# Designing a minibinder against a limonene-1,2-epoxide hydrolase domain-containing protein

The target is a limonene-1,2-epoxide hydrolase domain-containing protein from Actinomycetes.

Target sequence: MIIHPGAEPQNDAERAVVGFLDDWGPGGWPHMRDCYDRWMTDDVSWENTGSPATKGKHAAMDFLTTLHDTLDMEYCTAELLNIASRGNTVLTERIDRVHTADGSVAIEIPIMGTFVVEDGKIARYADYNADSPIRERFPRHHH

Starting binder sequence: MDFLPKDSIEYKILRKIVKAMKKYKPEELPELVEEVLKELTPEQKQFMKQKKQFPQIALQYLMYAVANGEINYTQWEVLDFLRELKRRVRAE

Modelled complex:
Amino acid sequence: MIIHPGAEPQNDAERAVVGFLDDWGPGGWPHMRDCYDRWMTDDVSWENTGSPATKGKHAAMDFLTTLHDTLDMEYCTAELLNIASRGNTVLTERIDRVHTADGSVAIEIPIMGTFVVEDGKIARYADYNADSPIRERFPRHHH
Amino acid sequence: MDFLPKDSIEYKILRKIVKAMKKYKPEELPELVEEVLKELTPEQKQFMKQKKQFPQIALQYLMYAVANGEINYTQWEVLDFLRELKRRVRAE
């Protein structure tokens, strides 16, 4: 995991979020799936823009498995640009990298993420993404 | 929002997919996949087999189309479609 200067976690809620993000990889698919089991509460809400939230840890892990199956995602790594919190609510600015089985990066996704931490675990995880960094990875065709 | 070059093979594939998704409901997944397979050229199918980034690009583009109101799909329904399309294209 890459942590930018000034984005070091400053409290227990922020440390839980960074611990979760850091534990995504590079350990491979079983490790990433187990990360969700390890760090999430039993009734976690995982939200992605444009979809109803998953309810509960099993639904979140099933959705992650669908991402693995559909996208050839073996694991992810996070680059943390900014982190801030109010109580147990943690806000992050990240670049998430999706890795294929050979460890190479298929795509980088800039993310604004919101978390709620309960007793050192993730109770809510909501990711919001924008299109502009996708345009930077797919520059105008001049070849 | 236009994050793919309009002359790219990715854009051309994804516009065909969006057109089909406007015609078929998510519950009609087999009919939707058959329509897309009929409309894709052999070159486009080969590109989808070889371009490792295509599933990620496709997910992001289709969720953009959902956000703009072009299609009425959940992320789950988009993922189910992409998984089935990938399976069918690779089975040829």
């Amino acid at each position: 995991m890459i942590i930018h200067p000034g984005a070091e976690p400053q409290n227990d809620a922020e440390r839980a979020v960074v611990g979760f993000l850091d534990d995504w990889g590079p350990g491979g698919w079983p490790h990433m799936r187990d990360c969700y089991d390890r760090w999430m509460t039993d009734d976690v809400s995982w939200e992605n823009t444009g979809s109803p939230a998953t309810k509960g840890k099993h639904a979140a892990m099933d959705f992650l498995t669908t991402l693995h199956d559909t996208l050839d995602m073996e694991y992810c790594t996070a680059e943390l640009l900014n982190i801030a919190s109010r109580g147990n609510t943690v806000l992050t600015e990240r670049i998430d990298r999706v890795h294929t089985a050979d460890g190479s990066v298929a795509i980088e996704i800039p993310i604004m993420g919101t978390f709620v931490v309960e007793d050192g675990k993730i109770a809510r995880y909501a990711d919001y993404n924008a299109d502009s960094p996708i345009r930077e990875r797919f520059p105008r065709h001049h070849h | 929002m236009d994050f793919l070059p309009k002359d790219s093979i990715e854009y051309k594939i994804l516009r065909k997919i969006v057109k089909a998704m406007k015609k078929y409901k998510p519950e009609e997944l087999p009919e939707l996949v058959e329509e897309v397979l009929k409309e894709l050229t052999p070159e486009q199918k080969q590109f989808m087999k070889q371009k490792k980034q295509f599933p990620q690009i496709a997910l992001q583009y289709l969720m953009y189309a959902v956000a703009n109101g072009e299609i009425n799909y959940t992320q789950w329904e988009v993922l189910d479609f992409l998984r089935e399309l990938k399976r069918r294209v690779r089975a040829e």

All structures and binding effects described here are predicted by computation; none is measured in a laboratory.

## Variant 1: p.Gln60Glu

Gln60, in the binder's fourth helix, only grazes target Ile107. What happens when its neutral amide becomes a carboxylate?

Prediction: Computed binding stays about level, and the starting design remains the incumbent, the best so far. The binder shifts, but Glu60 merely brushes target Ile107, Pro133 and Ile134, probably too lightly to matter.

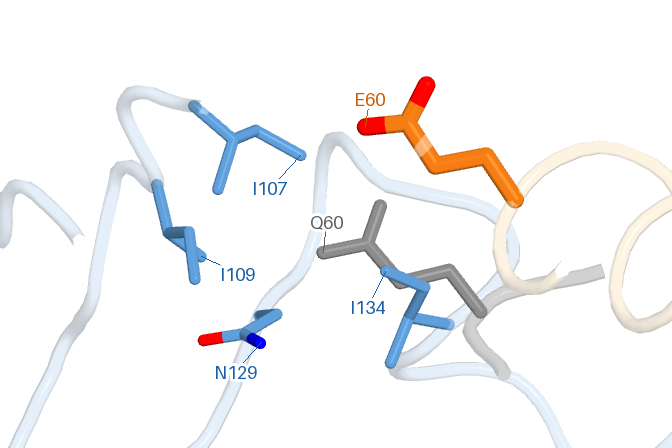
Binder p.Gln60Glu, with the old side chain in gray, the new in orange, and target Ile107, Ile109, Asn129 and Ile134 in blue. Each close-up shows one of several predicted models, with close polar atoms joined by dashes; the text counts only contacts that most of the models share.

## Variant 2: p.Leu4Ile/p.Leu59Pro

Binder Leu4 lies in a loop with no lasting target contact, while Leu59 in helix 4 rests against target Leu71. How do isoleucine and proline fare in their places?

Prediction: Computed binding goes down, and neither change is kept. No reliable bound arrangement emerges. Proline may disrupt the helix, though its effect cannot be separated from that of isoleucine.

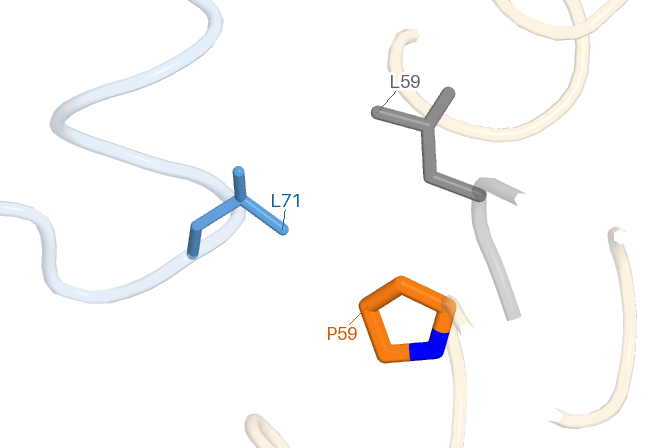
Binder p.Leu59Pro beside target Leu71.

## Variant 3: p.Phe3Asp

Phe3, in the binder's N-terminal loop, has no consistent partner on the target. Does trading its ring for a small acid matter?

Prediction: Computed binding is essentially unchanged, so Phe3 stays. Asp3 finds no steady partner either. The binder moves and its Arg83 leaves target Thr70, apparently at little cost.

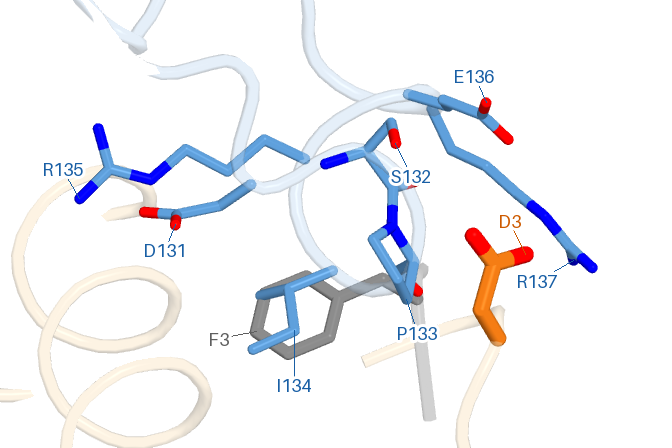
Binder p.Phe3Asp with the target stretch from Asp131 to Arg137.

## Variant 4: p.Lys86Glu

From binder helix 5, Lys86 forms a salt bridge with target Asp72 and a hydrogen bond to the backbone of target Asp69. What follows from reversing its charge?

Prediction: Computed binding goes down, and the incumbent stands. The variant cannot be placed with confidence, but glutamate would likely be repelled by these aspartates and could not donate the hydrogen bond.

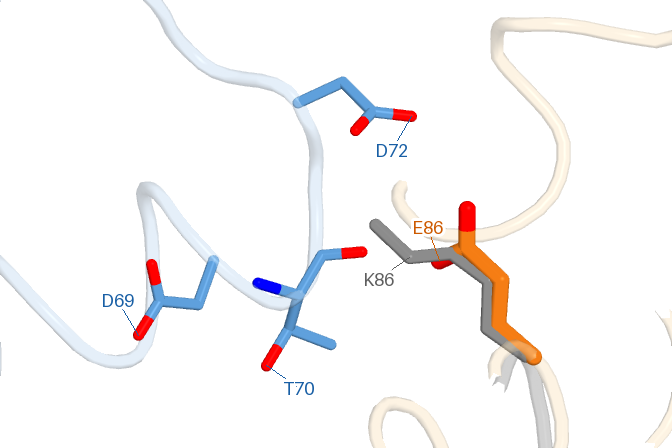
Binder p.Lys86Glu, overlaid on the incumbent's pose, with target Asp69, Thr70 and Asp72.

## Variant 5: p.Phe3Leu

Binder Phe3 still lacks a steady target contact. What does leucine, a smaller hydrophobic residue, do here?

Prediction: Computed binding goes up, making this the new incumbent. The binder settles differently, with Leu3 against target Ile134 and His142. Its neighbors join in: the Asp2 backbone hydrogen-bonds to target His141, Leu4 meets target Ile134, and Pro5 meets target Phe138. Leucine seems to offer a nonpolar fit that neither a rigid ring nor an acid provides.

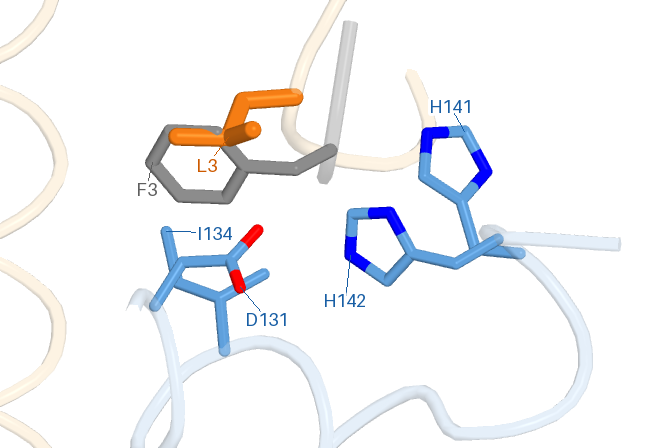
Binder p.Phe3Leu, with the old binder overlaid on the new pose, near target Ile134, His141 and His142.

## Variant 6: p.Gln75Asn

Gln75 in binder helix 5 touches target Ser51 and hydrogen-bonds to it. What if the side chain is one carbon shorter?

Prediction: Computed binding holds about steady, and Gln75 is retained. Asn75 bonds to the backbone of target Gly50 instead, perhaps a fair exchange. Binder Asp2, Ser8 and Glu10 lose contacts without an evident penalty.

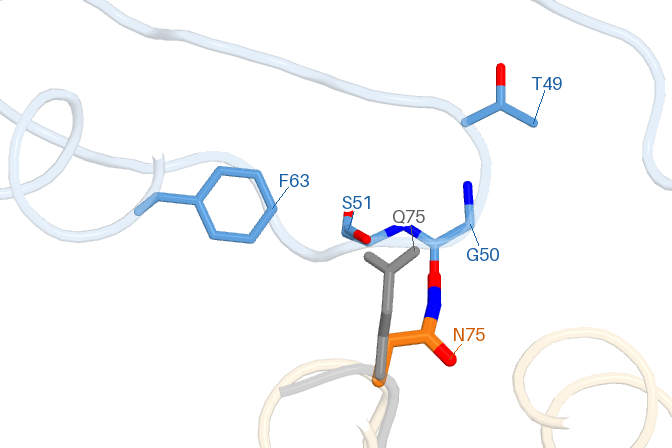
Binder p.Gln75Asn with target Gly50, Ser51 and Phe63.

## Variant 7: p.Ser8Ala/p.Lys86Arg

Binder loop residue Ser8 lies against target Phe138, and binder Lys86 engages target Asp69 and Asp72. What comes of removing the serine hydroxyl while exchanging one positive side chain for another?

Prediction: The pair sends computed binding down and is dropped. With no dependable structure, the cause is uncertain. Arginine's broader tip may fit poorly despite its charge, or the loop may need serine.

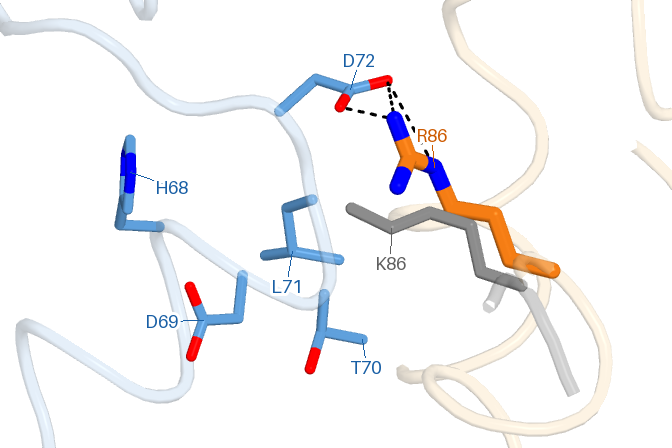
Binder p.Lys86Arg with target His68 through Asp72.

## Variant 8: p.Gln60Lys

In the incumbent, binder Gln60 contacts target Asp131, Pro133 and Ile134, hydrogen-bonding to the backbones of the first and last. How does lysine do there?

Prediction: Computed binding goes down, so Gln60 remains. No convincing complex is modelled. Although the nearby aspartate might attract lysine, its charged amine cannot accept a hydrogen bond, which this stretch of backbone may require.

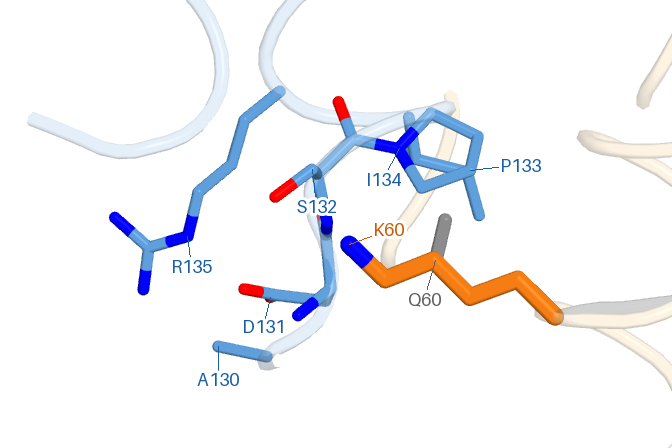
Binder p.Gln60Lys, overlaid on the incumbent's pose, with target Ala130 through Arg135.

## Variant 9: p.Leu4Thr/p.Lys86Thr

Binder Leu4 now nestles against target Ile134 and Phe138, while binder Lys86 holds target Asp69 and Asp72. What does threonine at both positions do?

Prediction: Computed binding goes down sharply, and both changes are discarded. The binder's placement becomes uncertain. Threonine offers less nonpolar surface than leucine and lacks lysine's reach and charge, so either change could contribute.

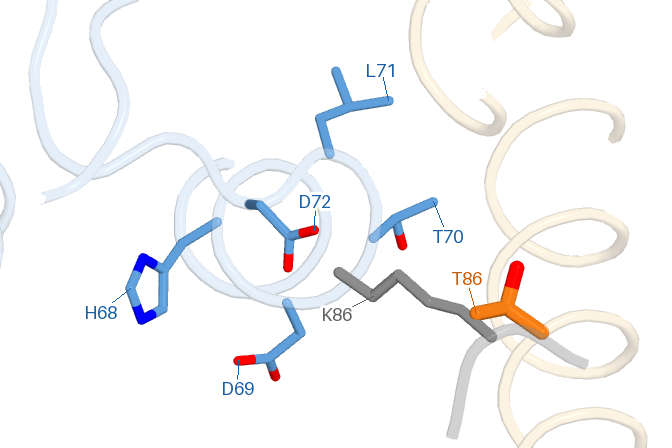
Binder p.Lys86Thr with target His68 through Asp72.

## Variant 10: p.Glu10Gln/p.Lys52Tyr

Glu10 in binder helix 1 pairs with target Arg137 and touches target Phe138. Binder loop residue Lys52 forms a salt bridge with target Asp102, hydrogen-bonds to target Ser104 and lies along target Thr100 and Ala106. What happens when both become neutral?

Prediction: Computed binding goes down by a large margin, leaving the incumbent in place. No trustworthy pose results. Removing the salt bridges is a plausible cause, but neither change is tested alone.

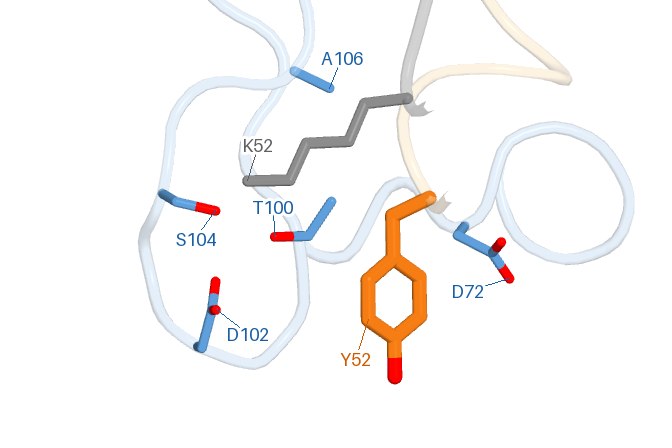
Binder p.Lys52Tyr with target Thr100, Asp102, Ser104 and Ala106.

## Variant 11: p.Gln60Glu

With Leu3 in the binder, its Gln60 sits against target Asp131, Pro133 and Ile134. What does glutamate do in this setting?

Prediction: Computed binding goes up, and the variant becomes the incumbent. Glu60 contacts target Ser132 and Ile134, hydrogen-bonding to the serine and the isoleucine backbone. Binder Met1 reaches target His141, binder Gln56 swaps packing on target Leu71 for a backbone hydrogen bond, and binder Lys52 leaves target Ala106.

A site that favors hydrogen-bond acceptors would explain glutamate ranking above glutamine, and lysine below. The same change is neutral in variant 1, probably because that pose does not present these partners.

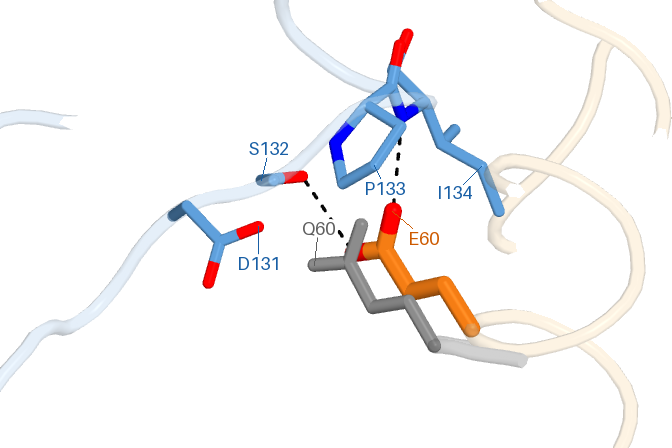
Binder p.Gln60Glu with target Asp131, Ser132, Pro133 and Ile134.

## Variant 12: p.Met1Ser/p.Pro5Trp

In the binder's N-terminal loop, Met1 touches target His141, and Pro5 touches target Phe138 and His141. How does the design respond when the first shrinks and the second grows?

Prediction: Computed binding goes down, and the pair is set aside. Ser1 has no stable contact, and Trp5 keeps only target Phe138. The binder shifts, gaining contacts through its Glu60, Tyr61 and Tyr64 but losing some through Asp2 and Leu3. Together, the changes seem to unseat the loop.

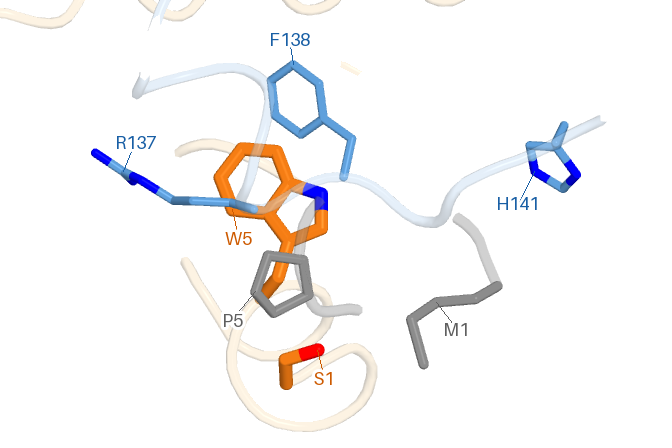
Binder p.Met1Ser/p.Pro5Trp with target Arg137, Phe138 and His141.

## Variant 13: p.Gln56Phe

Gln56 in binder helix 4 hydrogen-bonds to the backbone of target Leu71 and touches target Pro133. What results from replacing its amide with an aromatic ring?

Prediction: Computed binding goes up greatly, giving a new incumbent. Phe56 fits among target Leu71, Val98, Ala106, Ile107 and Pro133. Burying this hydrophobic patch likely outweighs the lost hydrogen bond. Nearby, binder Lys52 regains target Ala106 but gives up its salt bridge with target Asp102.

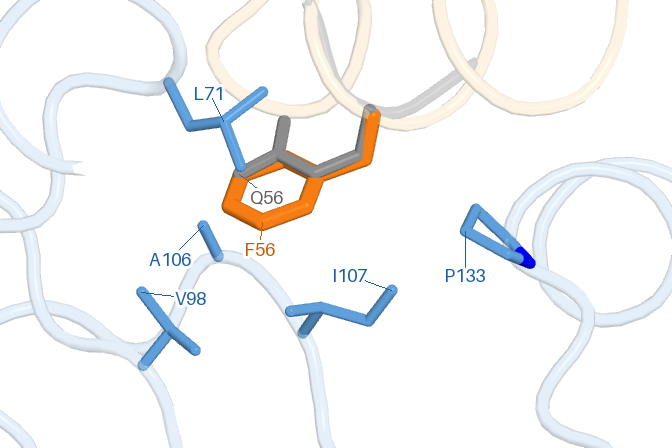
Binder p.Gln56Phe with target Leu71, Val98, Ala106, Ile107 and Pro133.

## Variant 14: p.Lys51Asp/p.Gln75Tyr

Binder loop residue Lys51 sits near the similarly charged target Arg137, and binder Gln75 bonds to target Ser51. What do aspartate and tyrosine do in their places?

Prediction: Computed binding goes up, and both changes carry forward. Asp51 forms a salt bridge with target Arg137, while Tyr75 lies against target Ser51, Pro52 and Phe63. Binder Gln53 also engages that arginine, and binder Lys52 returns from target Ala106 to target Asp102. Binder Trp76 and Leu82 lose target Thr66 and Thr70, respectively. Better charge pairing, broader packing or both could explain the gain.

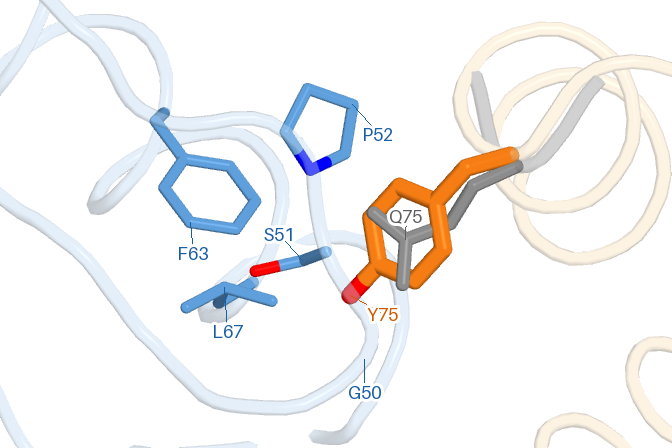
Binder p.Gln75Tyr with target Ser51, Pro52 and Phe63.

## Variant 15: p.Trp76Tyr

Trp76 in binder helix 5 leans on target Pro52 and Phe63. Does a smaller aromatic side chain make a difference?

Prediction: Computed binding scarcely moves, and the incumbent keeps Trp76. Tyr76 reaches the same partners, suggesting that either ring covers this surface adequately.

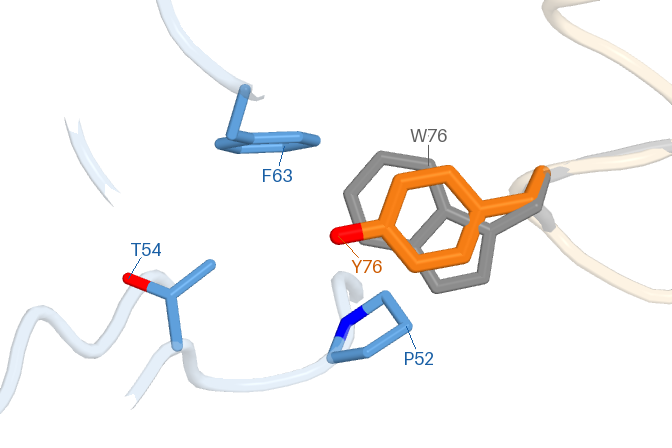
Binder p.Trp76Tyr with target Pro52, Thr54 and Phe63.

## Variant 16: p.Ile57Phe

Ile57 in binder helix 4 contacts target Pro133, Ile134 and Arg137. What is the effect of a bulkier phenylalanine?

Prediction: Computed binding is about the same, so Ile57 stays. Phe57 keeps those partners and adds target Phe138, while binder Arg83 loses target Thr70. The gain and loss may offset each other.

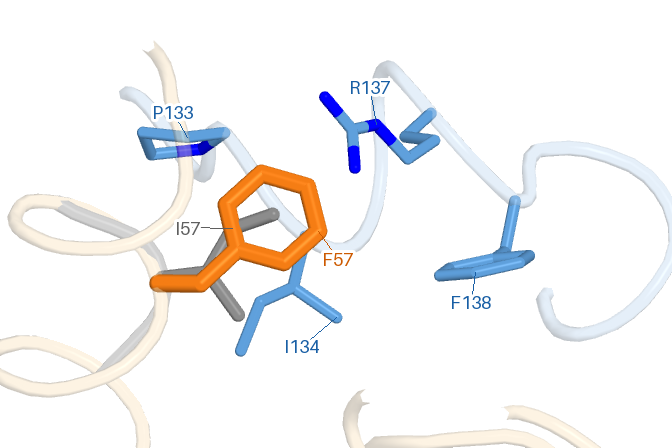
Binder p.Ile57Phe with target Pro133, Ile134, Arg137 and Phe138.

## The final design and what the predictions favor

The best design is variant 14, which carries p.Phe3Leu/p.Lys51Asp/p.Gln56Phe/p.Gln60Glu/p.Gln75Tyr. Its computed binding is far above the start's, and its interface is modelled with confidence.

Final binder sequence: MDLLPKDSIEYKILRKIVKAMKKYKPEELPELVEEVLKELTPEQKQFMKQDKQFPFIALEYLMYAVANGEINYTYWEVLDFLRELKRRVRAE

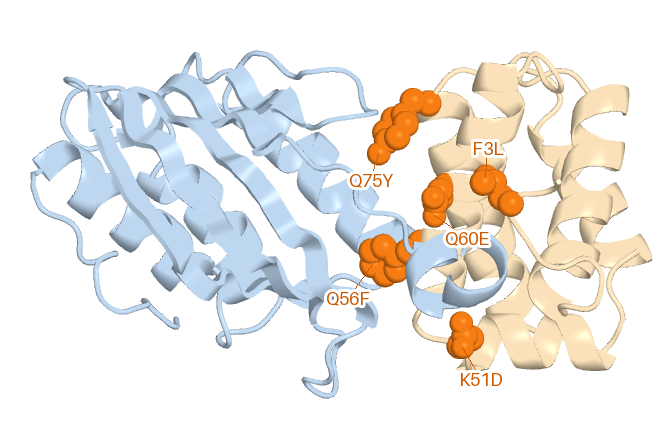
The whole final complex, with the target in pale blue, the binder in pale orange and side chains that differ from the start as orange spheres.

The predictions favor nonpolar side chains on three target surfaces. Binder Phe56 covers the patch around target Leu71, Val98 and Ile107. Binder Leu3, Leu4 and Pro5 lie along target Ile134, Phe138, His141 and His142, with isoleucine or phenylalanine at binder position 57 alongside. Aromatic rings at binder positions 75 and 76 meet target Pro52 and Phe63.

Around these surfaces, the favored binder has a hydrogen-bond acceptor at position 60, preferably glutamate, and complementary charges: its Glu10 and Asp51 face target Arg137, its Lys52 faces target Asp102, and its Arg83, Lys86 and Arg90 face target Asp69 and Asp72.

The predictions argue against lysine at binder position 60 and glutamate at 86. Less directly, because the evidence comes from paired changes, they also discourage other replacements of binder Lys86, proline within helix 4, neutralizing Glu10 and Lys52, and disturbing the N-terminal loop once it lies against the target.